Tuning a minibinder against a Nannocystis hydrolase

The starting design is a helical minibinder of 91 residues, modelled with its fourth helix and the flanking loops lying against a haloacid dehalogenase-like hydrolase from Nannocystis. Every structure and every effect on binding here is a computational call, not a measurement.

The target sequence: MSDSTPPPDLPLVAFDLIGVLAEPSWREIDGAPDRERWHRLRAGAIEEADFWDPAAAAAYRACLRLRTDRLALVSRLRARGHRIALATNFARAWLAVVREQLGGSGLVDHWLCSGELGVAKPDPRFWSHLRGLAPAVVVVDDQLDNVVAARAAGLIGVWALPGADLEARLFAALAGARGPLP

The starting binder: MTEKEKKLLKIFKKHKKDVKKNIKKTENPQILKELKMILANLDSLEDKVTSGKFDFSKLHEAISVDLDTDVAMKLQAKLIRKIQDEFNIDF

Here is the predicted structure of the unmutated complex.
Amino acid sequence: MSDSTPPPDLPLVAFDLIGVLAEPSWREIDGAPDRERWHRLRAGAIEEADFWDPAAAAAYRACLRLRTDRLALVSRLRARGHRIALATNFARAWLAVVREQLGGSGLVDHWLCSGELGVAKPDPRFWSHLRGLAPAVVVVDDQLDNVVAARAAGLIGVWALPGADLEARLFAALAGARGPLP
Amino acid sequence: MTEKEKKLLKIFKKHKKDVKKNIKKTENPQILKELKMILANLDSLEDKVTSGKFDFSKLHEAISVDLDTDVAMKLQAKLIRKIQDEFNIDF
Repeated sequence: MSDSTPPPDLPLVAFDLIGVLAEPSWREIDGAPDRERWHRLRAGAIEEADFWDPAAAAAYRACLRLRTDRLALVSRLRARGHRIALATNFARAWLAVVREQLGGSGLVDHWLCSGELGVAKPDPRFWSHLRGLAPAVVVVDDQLDNVVAARAAGLIGVWALPGADLEARLFAALAGARGPLP
Repeated sequence: MTEKEKKLLKIFKKHKKDVKKNIKKTENPQILKELKMILANLDSLEDKVTSGKFDFSKLHEAISVDLDTDVAMKLQAKLIRKIQDEFNIDF
């Protein structure tokens, strides 16, 4: 047991990266990979060495911007006693950039990356990894397909609705709102 | 109208048919309310597209409706998928 004090029965909060903790800026990259190849890379179906045009890879890394307001939200959740997971469809090599910016902060307890797992959201096997970490899991994701799939897997899904106040939506869900409805 | 606008209107029209079918299948008041919210949003967006006032840079935000029921969310996700596939984009 790595923790001698049992946590309260607070949900694990699993955050998506792009579109939730980071700006969704990949569309601005000239020479970006086609959509189908990108999805396959993130699922681990294409090797990174075979995938990247070096200029596109460098441009994508340069466009990664973490949101300070969202990192402050994560910090407040941790102060309340929540464990935090990062649950992302991301290539392994790209995770190094995120780890450099976040890794020393202690903000993330569990790192779930599709490129490392070999399976991507919304696949049920991705959600099984999260479900094994805590009796209650809240997933925050800007992709509605992922939210729907997480709810179908028995997790609490919070859609980071475009244009809405995510913090308010998340705290409403933590206060007792449940995922799947009839 | 541009080809992009025509394609979007076609998607909206087909999706409204699916939403209306689901309205007929349910007696759950919360589901009915949310399906009607989807319809009202699509009606408003169609008006913006036909009047030339639609901002495609805000497409994801524009089509997103604050929903809580699984039925409504699945329909909304279907709309998002159709648009992403048609325009070869990810939101």

On helix 4, the binder's Met73, Gln76, Ala77 and Ile80 gather around the target's Leu144, while its Asp70 and Arg81 form salt bridges with the target's Arg151 and Asp145. The end of helix 3 and the next loop lie by the target's Trp159, Pro162 and Arg169, and the binder's tail reaches the target's Arg27, Arg35, His39 and Gln143. Each round mutates the reference, meaning the best design so far, and is compared with it.

If we introduce D90E, does predicted binding go down? Yes, it drops. In the binder's tail, the longer glutamate keeps the salt bridge to the target's Arg35 and the hydrogen bond to its His39, but loses a backbone hydrogen bond to its Arg27. Farther off, contacts with the target's Pro162 and Trp159 thin out, so keeping the charge does not guarantee the same fit.

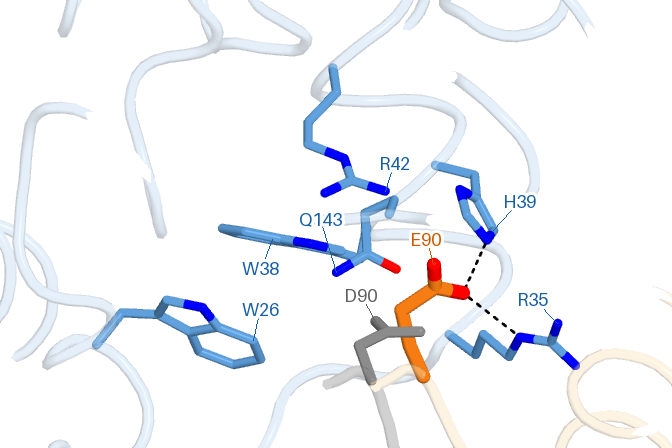
D90E near the target's Arg35 and His39, with the old side chain gray, the new one orange and target residues blue. These views use one predicted model apiece and draw its polar contacts as dashes; the text counts only contacts that most of the models share.

Does V71W/I80V/R81Y affect how the binder holds the target? It seems to: predicted binding weakens sharply. On helix 4, valine is too short to keep Ile80's packing against the target's Leu144 and Trp159, and tyrosine offers the target's Asp145 a hydrogen bond in place of a salt bridge. Position 71 makes no lasting contact either way. Both losses could matter.

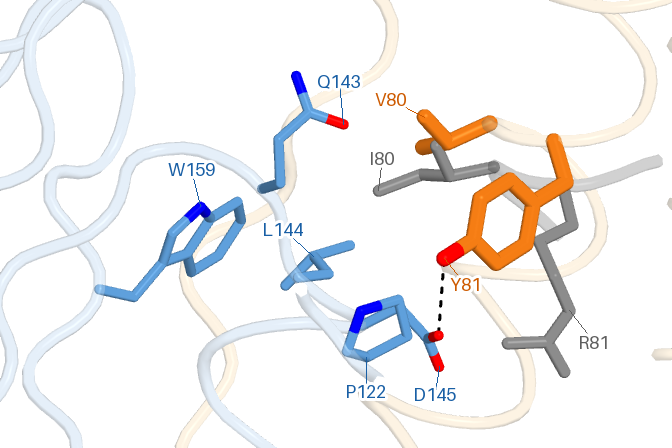
R81Y and I80V beside the target's Leu144, Asp145 and Trp159.

Is the modelled effect of D70V/R81S/D90L enhancing, neutral or detrimental? Strongly detrimental. The binder gives up its salt bridges from these positions to the target's Arg151, Asp145 and Arg35. The new leucine does nestle against the target's Trp26, Arg35 and Trp38, but nonpolar contact there apparently cannot repay so much lost charge pairing.

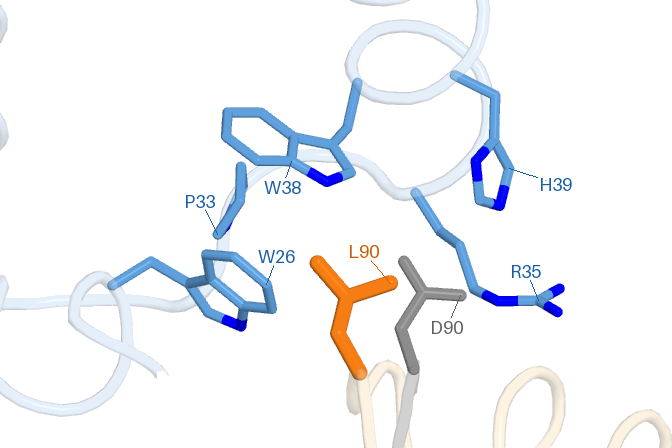
D90L among the target's Trp26, Arg35 and Trp38.

Up, down or flat: where does S64D/R81F send predicted binding? Far down. In the reference, the binder's Ser64 rests against the target's Trp159 and Pro162, and its Arg81 pairs with the target's Asp145. The variant cannot be placed reliably, so its contacts are unknown. A charge beside nonpolar rings and a missing salt bridge are both plausible causes.

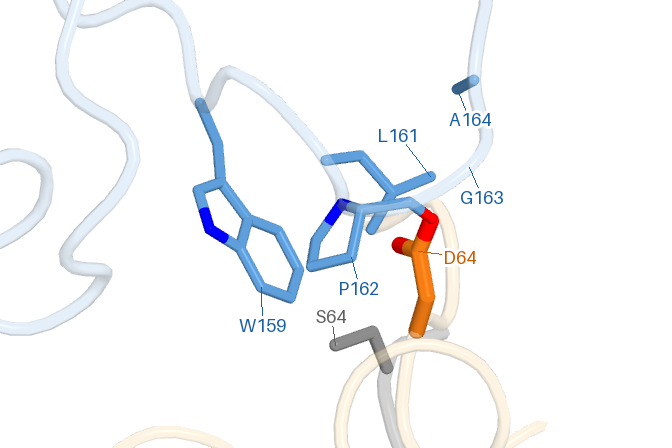
S64D near the target's Trp159 and Pro162, with the variant laid onto the earlier design's pose.

With E61D, does computed binding drop? No, it holds about steady. The shorter acid on helix 3 still meets the target's Pro162 and lets go of its Gly163, a contact that seems dispensable. With nothing gained, the starting design remains the reference.

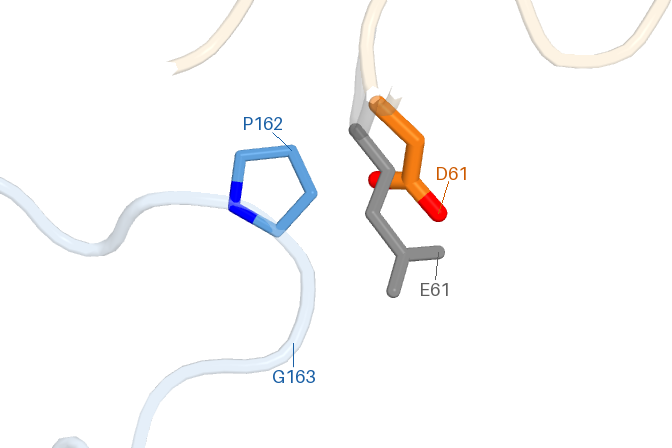
E61D beside the target's Pro162 and Gly163.

If we put in Q30W, does predicted binding fall? Yes, it does. Neither glutamine nor tryptophan at this helix 2 position stays in touch with the target, and the only change noted is extra contact between the binder's Asp90 and the target's His39. The contacts do not explain the decline.

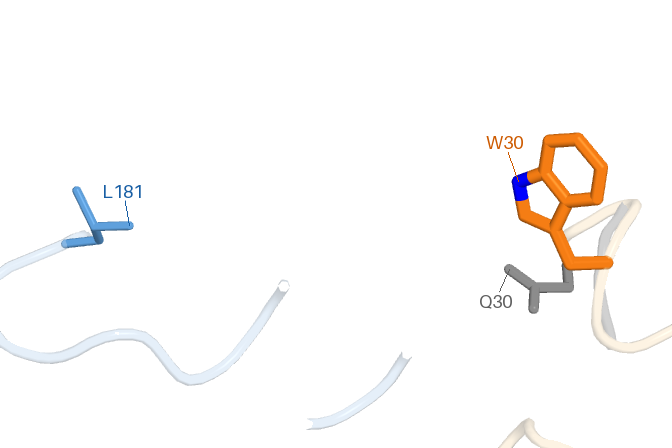
Q30W, shown with the target's Leu181.

Does E61L/D70N/V71Q make a difference? It seems to: modelled binding weakens. The binder's Leu61 still touches the target's Pro162, and position 71 stays out of contact. Asparagine at 70 resembles aspartate in shape but lacks the charge, and it only grazes the target's Arg151. That lost salt bridge is the likeliest cause, though it is not isolated here.

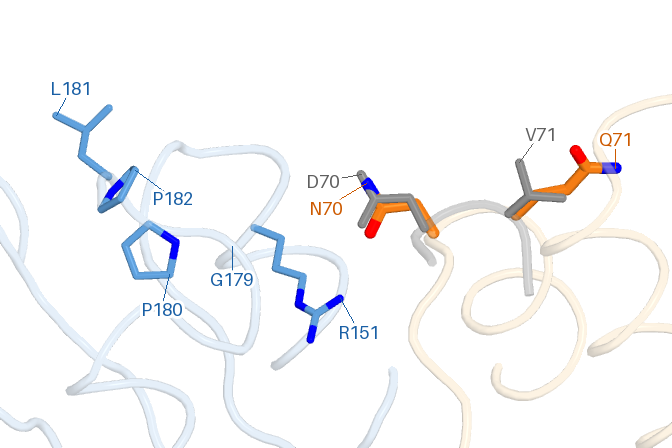
D70N and V71Q, with the target's Arg151 and Pro182.

How should we class L67I: enhancing, neutral or detrimental? Enhancing, by prediction. In the loop before helix 4, leucine merely brushes the target's Arg169, whereas isoleucine lies against the target's Trp159 and makes a backbone hydrogen bond to that arginine. The binder's Met73 also reaches the tryptophan and its Asp68 pairs with the arginine, though its Asp66 leaves the target's Leu161. Branching closer to the backbone may seat the loop better. This variant becomes the reference.

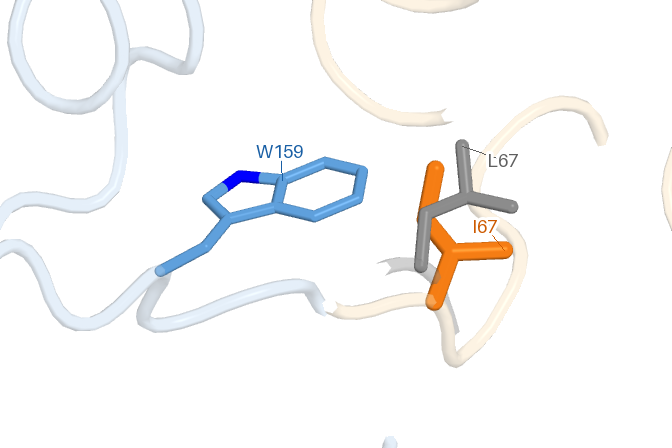
L67I next to the target's Trp159.

Does H60K/Q84K/D90E move computed binding up, down or not at all? Up. On helix 3, Lys60 forms a salt bridge with the target's Asp142, which histidine hardly reached. On helix 4, Lys84 keeps the backbone hydrogen bond to the target's Arg35 and adds a hydrogen bond to its Gln143. Glu90 again gives up the bond to the target's Arg27. Since D90E alone hurt the starting design, the lysines probably drive the gain, but all three mutations carry forward.

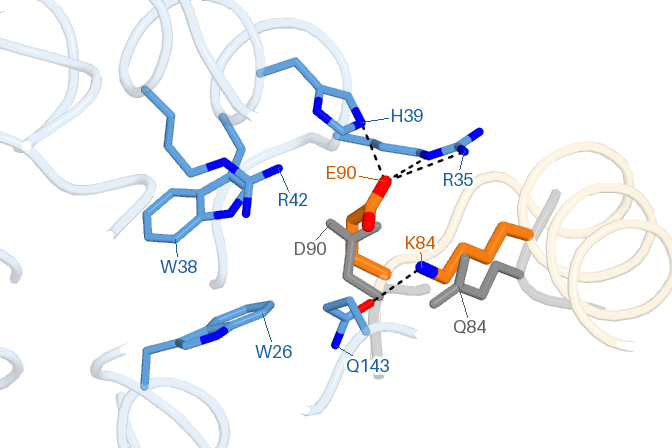
D90E and Q84K near the target's Arg35, His39 and Gln143.

Take K58N/I63S: does predicted binding drop? No, it climbs. The binder's loop position 58 stays clear of the target, and Ser63 on helix 3 just skims the target's Trp159. Elsewhere, the binder's Lys60 settles against the target's Asp142 and its Glu90 against the target's Arg27, while its Ser64 leaves the target's Trp159 and Pro162. The benefit looks indirect and cannot be assigned to either mutation. Both join the reference.

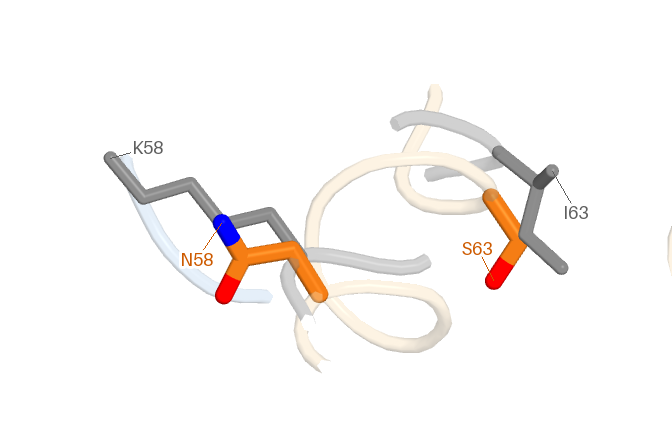
I63S and K58N, with no target residue close enough to be drawn.

If we introduce K84M/F91Y, is binding expected to go down? Yes, steeply. Methionine keeps the backbone bond to the target's Arg35, but has no amino group to replace lysine's hydrogen bond to the target's Gln143. At the binder's last position, tyrosine touches that glutamine without the backbone hydrogen bond that phenylalanine made. Together, these changes suggest that polar contact with this glutamine matters.

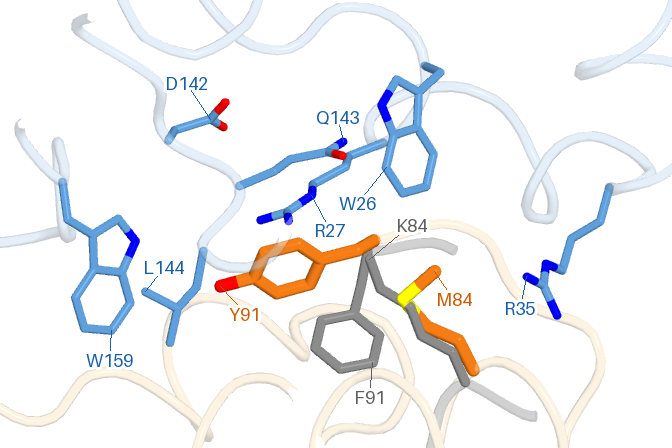
F91Y and K84M with the target's Arg27, Arg35 and Gln143.

Does S64M/D66R affect the interaction? It seems to: predicted binding weakens. In the loop before helix 4, methionine adds contact with the target's Pro162. But Arg66 replaces a salt bridge to the target's Arg169 with a positive charge close to it, and that repulsion probably outweighs the extra packing.

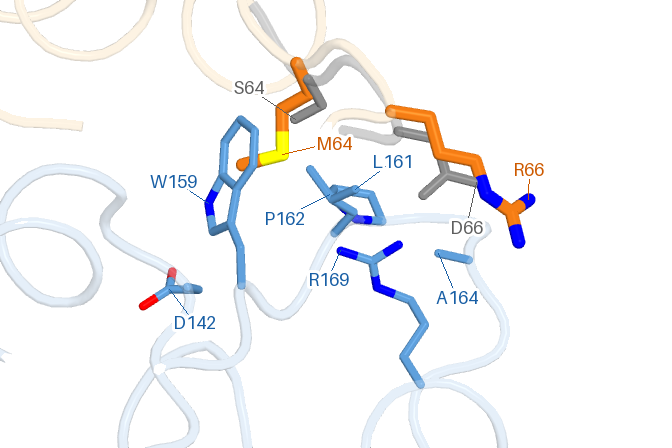
S64M and D66R near the target's Leu161, Pro162 and Arg169.

Is I31D/F91I enhancing, neutral or detrimental in the model? Detrimental. The binder's Ile91 keeps the backbone bond to the target's Gln143, and position 31 on helix 2 stays off the interface. Yet the binder's Glu90 slips away from the target's Arg27 and Trp38, and its Met73 from the target's Val147. Losing the aromatic ring might loosen the tail, or the new charge might unsettle the binder's fold; the contacts cannot say.

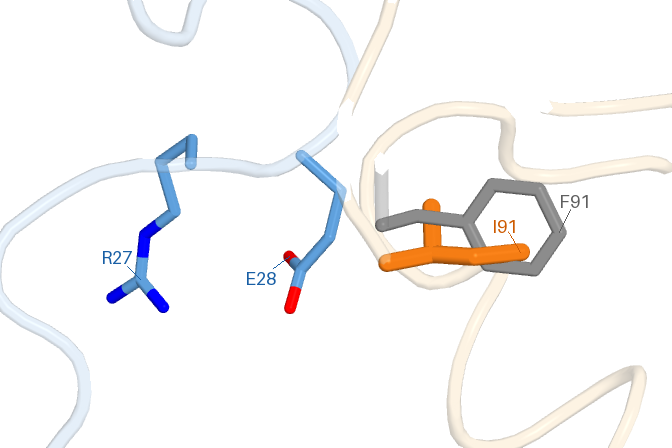
F91I beside the target's Arg27 and Glu28.

Up, down or flat: what does I67T/D70V do to predicted binding? Down, by a wide margin. Threonine keeps the backbone bond to the target's Arg169 but loses isoleucine's packing against its Trp159, and valine cannot form a salt bridge with its Arg151. The binder shifts position, and its Lys60 parts from the target's Asp142. These neighboring anchors may help set the whole pose.

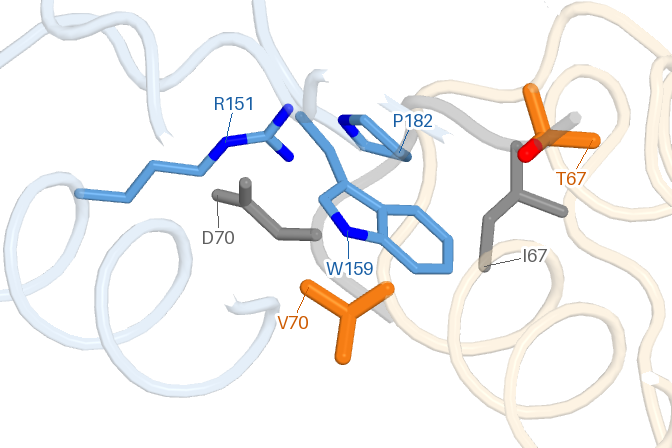
I67T and D70V with the target's Arg151, Trp159 and Pro182.

With E61R/A77R, does modelled binding drop? Yes, it drops. The binder's position 61 makes only glancing contact with the target's Pro162, before and after. On helix 4, Arg77 spreads over the target's Leu144, Asp145 and Val148, where alanine touched just the leucine, but it forms no salt bridge. Meanwhile the binder's Glu90 loses the target's Arg27 and Trp38. The added bulk may disturb the helix's seating, though the charge reversal at 61 could contribute.

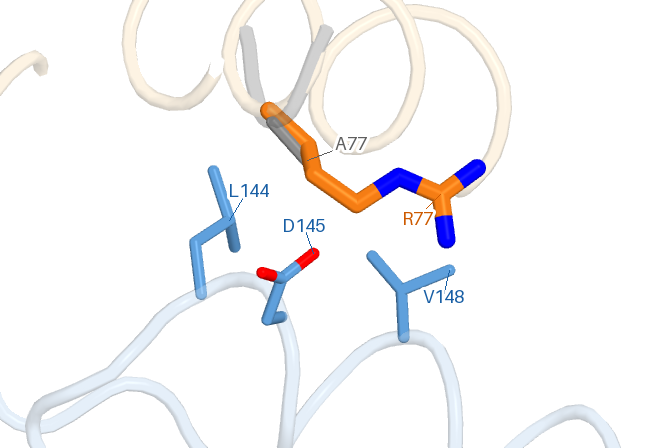
A77R against the target's Leu144, Asp145 and Val148.

If we try D70E/F91D, does predicted binding go down? Yes, a long way. Despite keeping the charge, the binder's Glu70 loses both the target's Arg151 and its Pro182, suggesting that length matters too. Asp91 forfeits the backbone bond to the target's Gln143, and the binder's Arg81 ends up near the target's like-charged Arg35. Either mutation could be responsible.

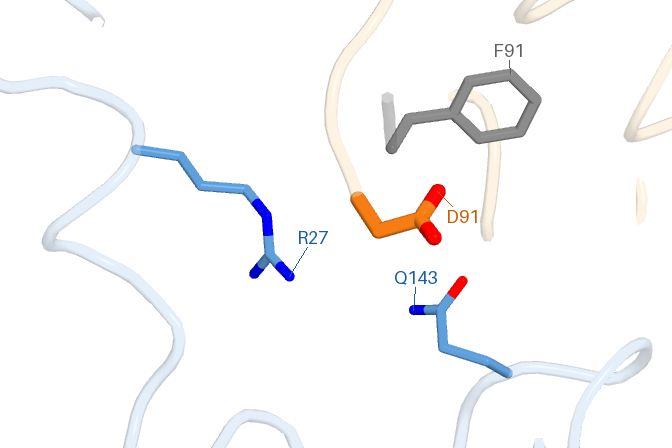
F91D near the target's Arg27 and Gln143.

Does N88Q change how the binder binds? It doesn't appear to: the prediction is about the same. Both amides in this tail position make only faint contact with the target's Arg35, so the extra length finds no use and the reference stays.

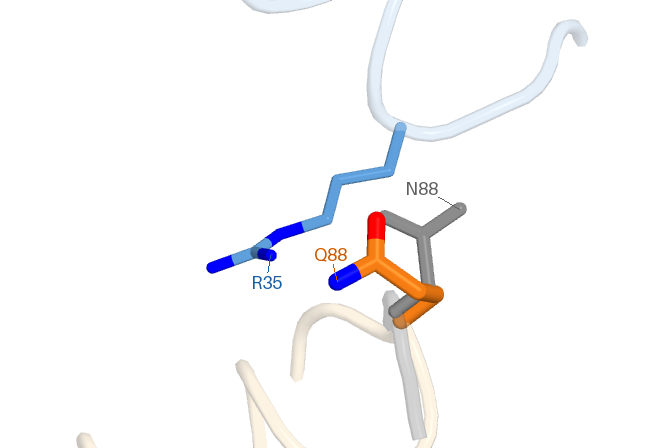
N88Q beside the target's Arg35.

The best design overall carries K58N/H60K/I63S/L67I/Q84K/D90E. It is predicted to bind far better than the start, with a confidently modelled interface.

Its sequence: MTEKEKKLLKIFKKHKKDVKKNIKKTENPQILKELKMILANLDSLEDKVTSGKFDFSNLKEASSVDIDTDVAMKLQAKLIRKIKDEFNIEF

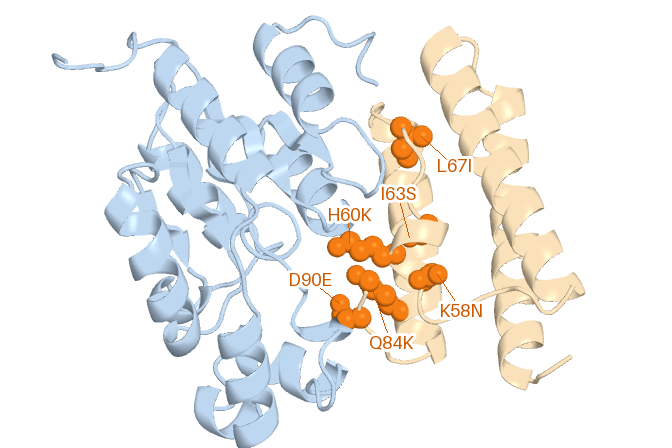
The whole final complex, with the target pale blue, the binder pale orange and side chains that differ from the start as orange spheres.

What the predictions favor against this target is a nonpolar center ringed by matched charges. In the center, the binder's Met73, Ala77 and Ile80 cover the target's Leu144, and its Ile67 and Met73 meet the target's Trp159. Isoleucine at 67 has the cleanest support, since it improves predicted binding on its own.

Around that center, the favored binder has aspartates at 66, 68 and 70 for the target's Arg169 and Arg151, and acids at 85 and 90 for its Arg35. It also presents Lys60 to the target's Asp142 and Arg81 to its Asp145, while the binder's Lys84 and the backbone of its Phe91 hydrogen bond to the target's Gln143.

The predictions argue against replacing the binder's Asp70, Arg81 or Phe91: every variant that does so fares worse, though each also carries other mutations. With the same caveat, they disfavor a positive charge at 66, a bulky residue at 77 and smaller ones at 67 or 80. Conservative swaps at 61 and 88 are tolerated, but even positions away from the interface can move predicted binding in either direction.